Student: This site offers mostly alanines, leucines and phenylalanines on helices and a short tail, with charged residues among them. How does an antibody cover that greasy surface while accommodating the charges?

The target is a UBA domain-containing protein from Endopterygota: MAATSSSVPKISNNVNATITNTQNILPSDKFSEADIREITALGFSREQVIFELRRFNGDKTQATAALFAKSLTF

The starting Fv, numbered sequentially along each chain, is: VH: EVKLEESGAELVRPGASVTLSCAASGYTYTVNIIHWVKQPPVGGLEWIGTLDPDDGERAYNQNFKGRATLTADKSSSTAYMELRSLTSEDSAVYYCTRLSLKQEGLRFYVENQYWGQGTSVTVSS VL: DIQMTQSPSSLSASLGGKVTITCQSSQDISDRLGWYQHKPGKGPRLLIHYASNLLPDIPSRFSGSGSGRDYSFSISNLEPEDTATYYCLQHYRSPPTFGAGTKLELK

This is the structural model for those sequences.
């Protein structure tokens, strides 16, 4: 239903298409602000969380596993 | 059972290159991050570098930057380290290592860290 | 780079006894410290992560403590299989760095 057209600005940066924007959720993302908040509550930055959630197509378990793996040893 | 099998011992001449392999088998729940560590005949352990084959990120100890290249073949679950311009100071045992994580609730913690058996490299003039 | 000063370089101890090994980091590492056991012909074995957390299947006679820059590792009720070289490792900042190691011999 398009009757409630979103007033949320679309975030697009064609000049930096190969550089991931890790500050904002993109239209193609398969996760929400709530998903981000759940993982940042575990002690990770928003940027880290968005990067991993995007890499794993919104899979919170895999994203969180990667975050812990990178922080625990080496 | 998770296992890391490293390639066999190498005897090479100064100035040559060597490529070491580290093949993973068994189940792991973790990301595929691989670390390489050097053990010289005298002295302690030294980190060489880290490869995350899923996002292509690599980090190298500056002592090895420019001489070491870390790669991986996901289809065979094998990581490789090429070390170039070898000198006698590169004679050492080289290890690969990976984490295994365990999930409890929303958190992960280290269940184990698996290490290969080591590859001996001898650089002989 | 963060330097890890490990003491002592070697120890000799009796079966059933207790030993303590220390590591001091050149800066605060916020408990990002592991303790490893290394025996000849094998890869290292992680015993303790995050300064004090024993990995599963590691006997409780191994322990770690400390904070900030000063960390300790102890083995009680020493057994013959404890003969090994032990290392601390910081993973607070890249490059991760190891202590010089402590060789433990049982008499």
């Amino acid at each position: 239903m398009a009757a409630t057209s979103s007033s949320v600005p679309k975030i697009s940066n064609n000049v930096n298409a190969t550089i991931t924007n890790t500050q904002n959720i993109l239209p193609s993302d398969k996760f929400s602000e709530a998903d981000i908040r759940e993982i940042t509550a575990l002690g990770f930055s928003r940027e880290q969380v968005i990067f991993e959630l995007r890499r794993f197509n919104g899979d919170k378990t895999q994203a969180t596993a990667a975050l812990f793996a990178k922080s625990l040893t080496f | 059972e998770v296992k890391l099998e490293e390639s066999g011992a190498e005897l090479v001449r100064p100035g040559a290159s060597v490529t070491l392999s580290c093949a993973a088998s068994g189940y792991t729940y973790t990301v595929n991050i691989i670390h390489w560590v050097k053990q010289p005949p005298v002295g302690g352990l030294e980190w060489i570098g880290t490869l995350d084959p899923d996002d292509g990120e690599r980090a190298y100890n500056q002592n090895f930057k420019g001489r070491a290249t870390l790669t991986a073949d996901k289809s065979s679950s094998t990581a490789y380290m090429e070390l170039r311009s070898l000198t006698s100071e590169d004679s050492a045992v080289y290890y690969c290592t990976r984490l295994s994580l365990k999930q409890e609730g929303l958190r992960f913690y280290v269940e184990n860290q698996y290490w290969g058996q080591g590859t001996s490299v001898t650089v002989s003039s | 780079d963060i330097q890890m000063t490990q003491s002592p370089s070697s120890l000799s101890a009796s079966l059933g006894g207790k030993v303590t090994i220390t590591c001091q980091s050149s800066q605060d590492i916020s408990d990002r410290l592991g303790w490893y056991q290394h025996k000849p012909g094998k890869g290292p074995r992680l015993l303790i992560h995050y300064a004090s957390n024993l990995l599963p299947d590691i006997p409780s006679r191994f322990s770690g403590s400390g904070s900030g820059r000063d960390y300790s590792f102890s083995i009680s009720n020493l057994e013959p299989e404890d003969t090994a070289t032990y290392y601390c490792l910081q993973h607070y900042r890249s490059p991760p760095t190891f202590g010089a190691g402590t060789k433990l011999e049982l008499k």

Tutor: Each substitution probes that problem. All structures and outcomes here are computed, with no assay behind them.

Student: Would VL L89V bind better or worse than the starting design?

Tutor: Worse, by prediction. Framework and CDR residues together enclose the target's F74, and VL L89 is among them. The variant has no reliable pose; the shorter valine may leave a gap.

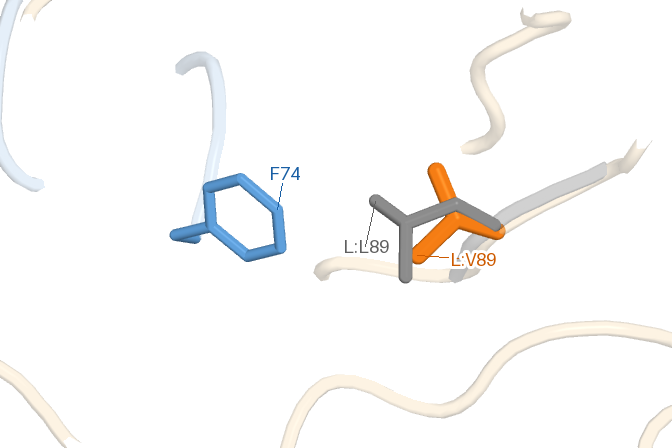
VL L89V on the earlier pose near F74, with old side chain gray, new orange and target blue. Only one of the repeated predictions is pictured each time, with dashes for its possible hydrogen bonds; the text follows the consensus of the predictions, so the two can differ.

Student: What does VH T30G+D55S do to the interaction?

Tutor: It tightens the modelled interaction, becoming the running best. VH D55 lies against the target's F51 and R55 and pairs with K70, but sits near the like-charged E52. Serine only grazes F51, R55 and K70. VH G30 brushes target F56, where threonine has no steady contact, and VH Y29 gains target A65. Relieved repulsion may outweigh the lost salt bridge, but neither substitution is tested alone.

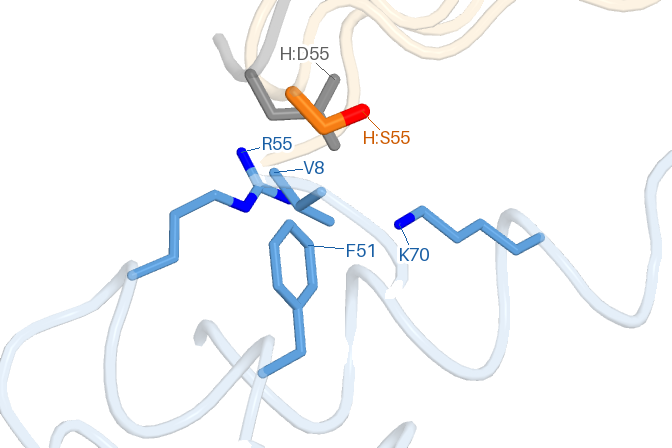
VH D55S with target V8, F51, R55 and K70.

Student: Does VH Q113E help or hurt?

Tutor: It helps in the prediction and is carried forward. Glutamine barely reaches the target's F74; glutamate packs against it and hydrogen-bonds to T73, plausibly securing the tail. VH L99 also gains target A69, while VH I33 loses it and VH Y29 loses A65.

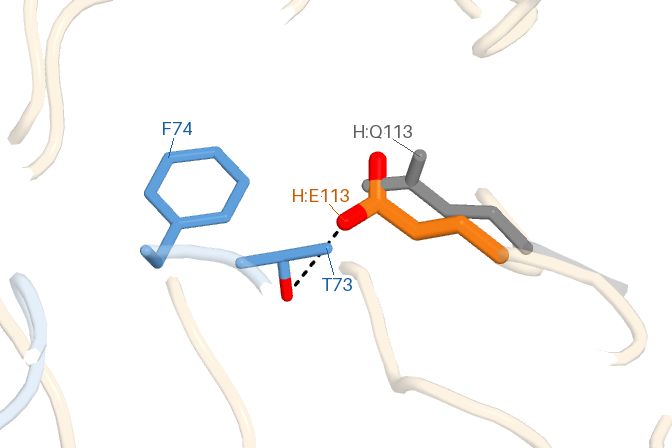
VH Q113E with target T73 and F74.

Student: Would VL Y92E bind better or worse than the running best?

Tutor: About the same, as computed. Neither tyrosine nor glutamate holds a steady target contact, so the charge has no evident partner.

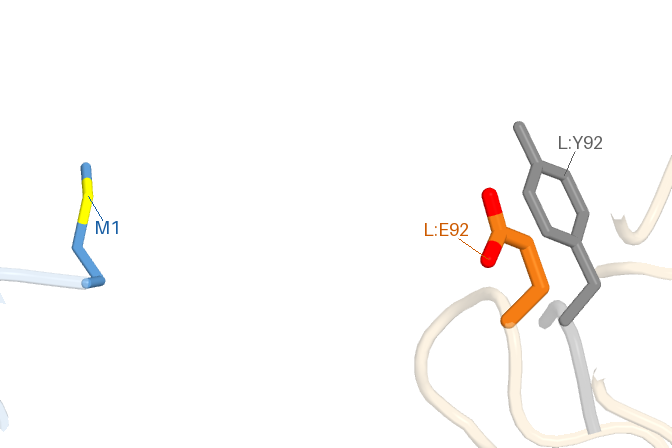
VL Y92E with target M1.

Student: What does VL Y92L do?

Tutor: Nothing notable; the predicted interaction holds. Leucine finds no lasting contact either, so we keep tyrosine.

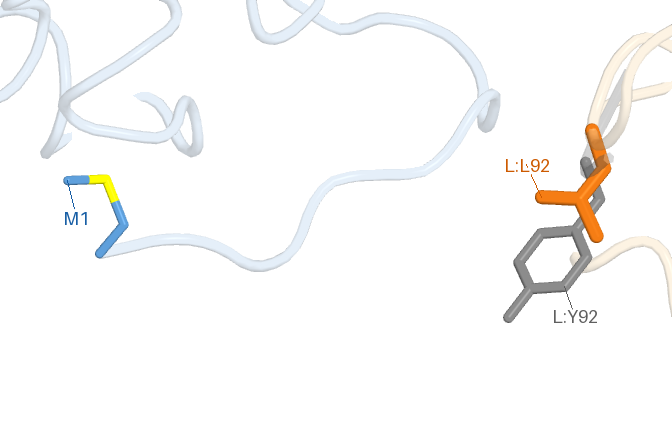
VL Y92L with target M1.

Student: Does VH G30R help or hurt?

Tutor: It is predicted to hurt. Glycine skims the target's Q62, and arginine merely skims T61. These faint contacts don't explain the loss.

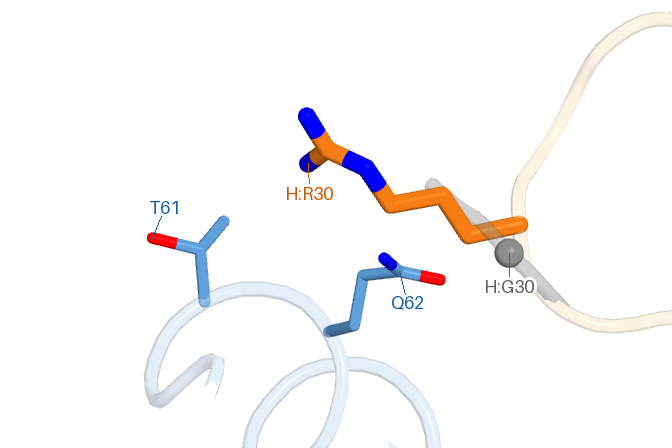
VH G30R with target T61 and Q62.

Student: Would VH A59G bind better or worse?

Tutor: Neither, in the model. Position 59 has no steady target contact before or after. VH F108 picks up target T61, but the running best stays unchanged.

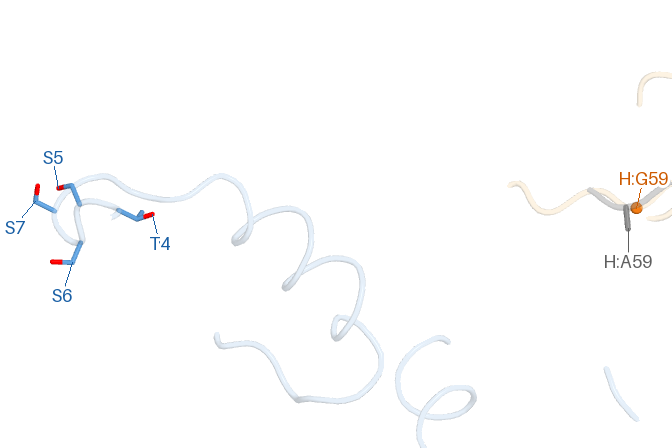
VH A59G with target T4, S5, S6 and S7.

Student: What does VH F108T do to the interaction?

Tutor: It greatly loosens the predicted interaction. The phenylalanine in CDR-H3 rests on the target's T64, A65 and F68. With threonine, no dependable pose emerges; a small polar group probably cannot cover that helical face.

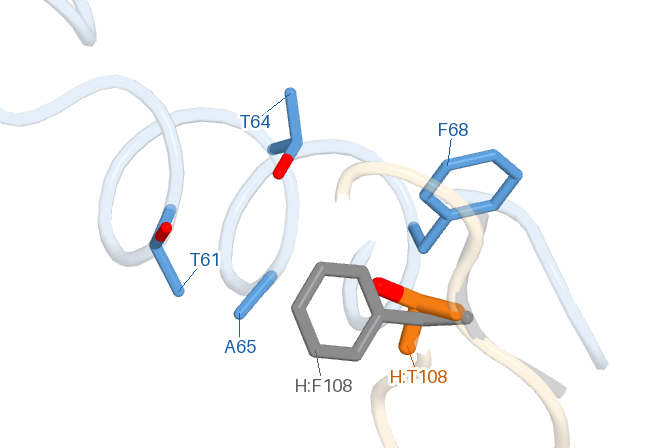
VH F108T with target T61, T64, A65 and F68.

Student: Does VH T50N+F108R help or hurt?

Tutor: It hurts badly in the prediction, leaving the pose uncertain. VH T50 has no steady target contact to lose, whereas arginine replaces the ring on target T64, A65 and F68 with a charge. I suspect the arginine, though this round cannot separate them.

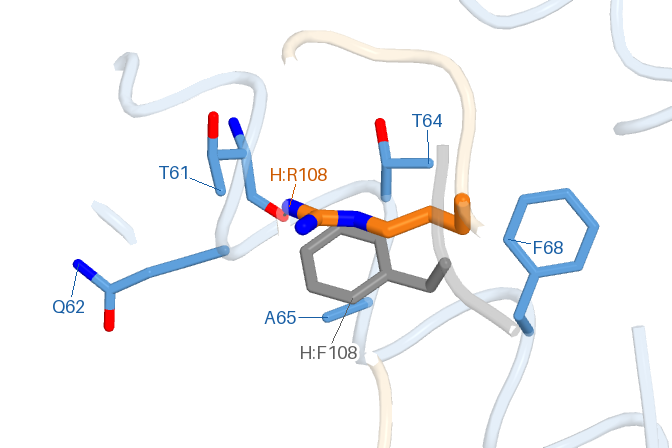
VH F108R with target T61, Q62, T64, A65 and F68.

Student: Would VH Y29D+L101K bind better or worse?

Tutor: Far worse, by prediction, and the pose shifts. Aspartate loses VH Y29's contact with target T61. Lysine trades VH L101's packing on target A65 and A69 for hydrogen bonds to T73 and the tail backbone. Other contacts form, but the target's K70 loses both VH I33 and its salt bridge with VH E57. The new bonds apparently cannot compensate, and either substitution could be responsible.

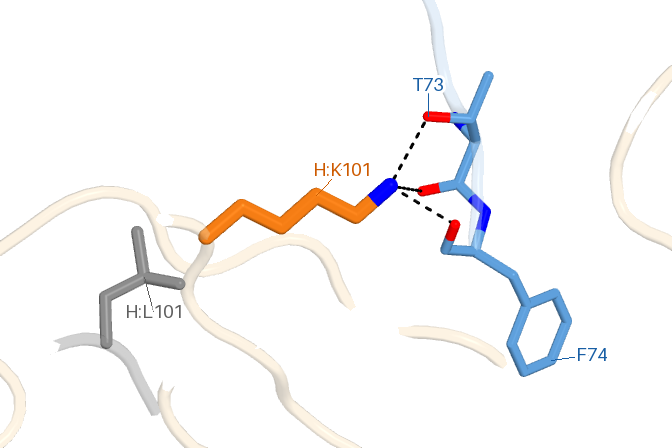
VH L101K with target T73 and F74, the old binder laid onto the new pose.

Student: What does VH Q103M do?

Tutor: It loosens the computed interaction. Glutamine and methionine both only graze the target's T61, so the contacts offer no explanation.

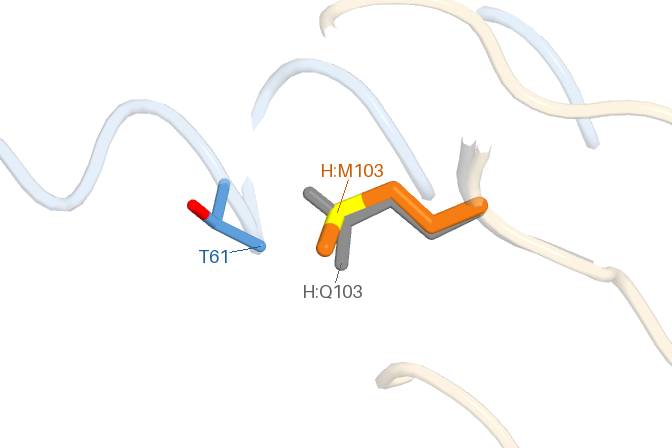
VH Q103M with target T61.

Student: Does VH L106N help or hurt?

Tutor: It is expected to hurt severely. Leucine leans on the target's E38, and the asparagine variant has no trustworthy pose. Perhaps leucine suits the nonpolar stem of that glutamate, or supports the shape of CDR-H3.

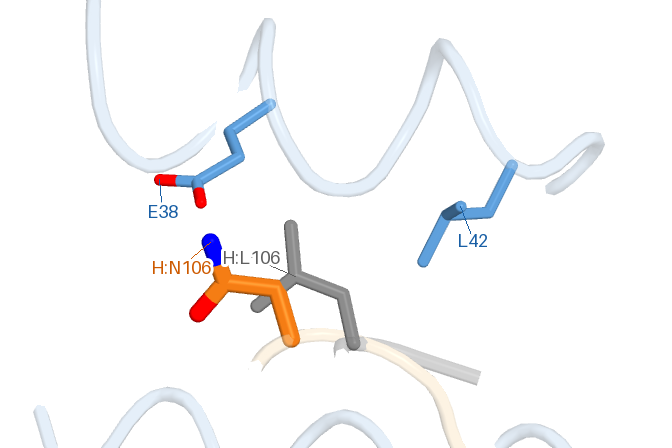
VH L106N on the earlier pose, with target E38 and L42.

Student: Would VL H49W bind better or worse?

Tutor: Better, as modelled, making it the running best. This framework histidine scarcely reaches the target's L72, whereas tryptophan packs against it. The broader ring likely buries more of the leucine, outweighing VH L99's lost contact with target T73.

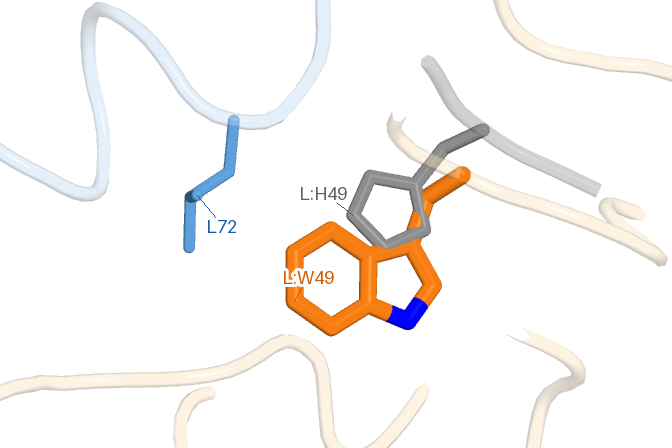
VL H49W with target L72.

Student: What does VH F108Q do to the interaction?

Tutor: It sharply loosens the predicted interaction, and no convincing pose remains. Glutamine is longer than threonine but also lacks a flat, nonpolar face for target T64, A65 and F68. Every replacement tried here is polar or charged, so other hydrophobic residues remain untested.

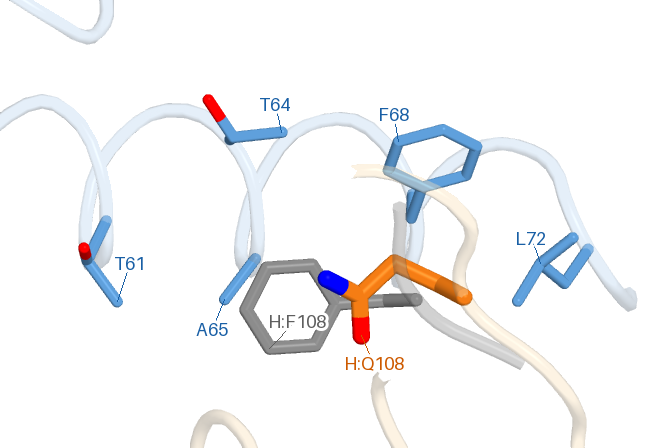
VH F108Q on the earlier pose, with target T61, T64, A65, F68 and L72.

Student: Does VL L89I help or hurt?

Tutor: It hurts greatly in the model, with no settled pose. Isoleucine matches leucine's size but, like valine, branches next to the backbone. The pocket for the target's F74 therefore seems to need leucine's shape as well as its greasiness.

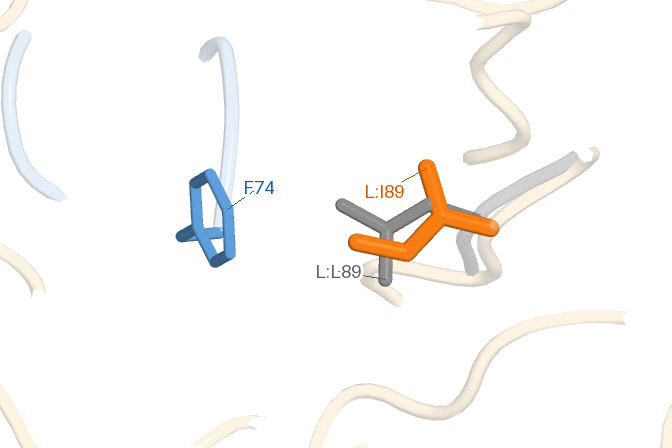
VL L89I on the earlier pose, with target F74.

Student: Which design comes out best overall?

Tutor: The one carrying VH T30G+D55S+Q113E and VL H49W. It is predicted to bind far better than the start, with moderate confidence in its interface.

Its sequences are: VH: EVKLEESGAELVRPGASVTLSCAASGYTYGVNIIHWVKQPPVGGLEWIGTLDPDSGERAYNQNFKGRATLTADKSSSTAYMELRSLTSEDSAVYYCTRLSLKQEGLRFYVENEYWGQGTSVTVSS VL: DIQMTQSPSSLSASLGGKVTITCQSSQDISDRLGWYQHKPGKGPRLLIWYASNLLPDIPSRFSGSGSGRDYSFSISNLEPEDTATYYCLQHYRSPPTFGAGTKLELK

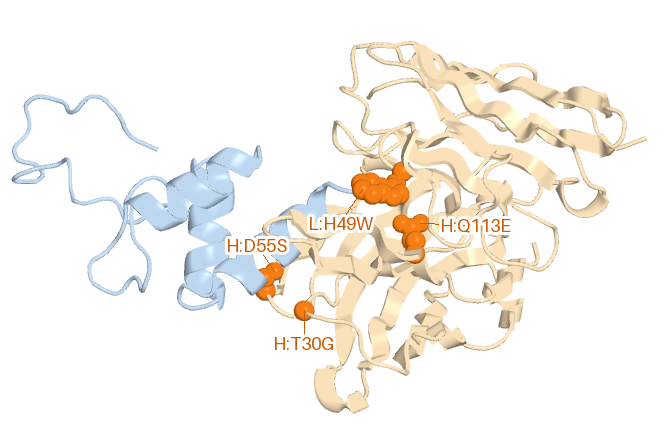
The final complex, target pale blue and binder pale orange, with changed side chains as orange spheres.

Student: So what does this target want from a binder?

Tutor: The predictions favor enclosing its F74 between the chains, using VH H35, V37, W47, T97 and W115 with VL L89, H91, P96 and F98. Beside that pocket, they favor glutamate at VH 113 for target T73 and a broad aromatic at VL 49 for L72.

On the target's helical face, they favor VH F108 over T64, A65 and F68, and probably VH L101 over A65 and A69. Leucine at VH 106 also seems worth keeping, although it has no steady contact in the final model. The target's R55 and K70 pair with VH D52 and E57, while serine at VH 55, tested only alongside G30, removes one acid near target E52.

The predictions argue against polar replacements for those nonpolar CDR-H3 residues, valine or isoleucine at VL 89, arginine at VH 30 and methionine at VH 103.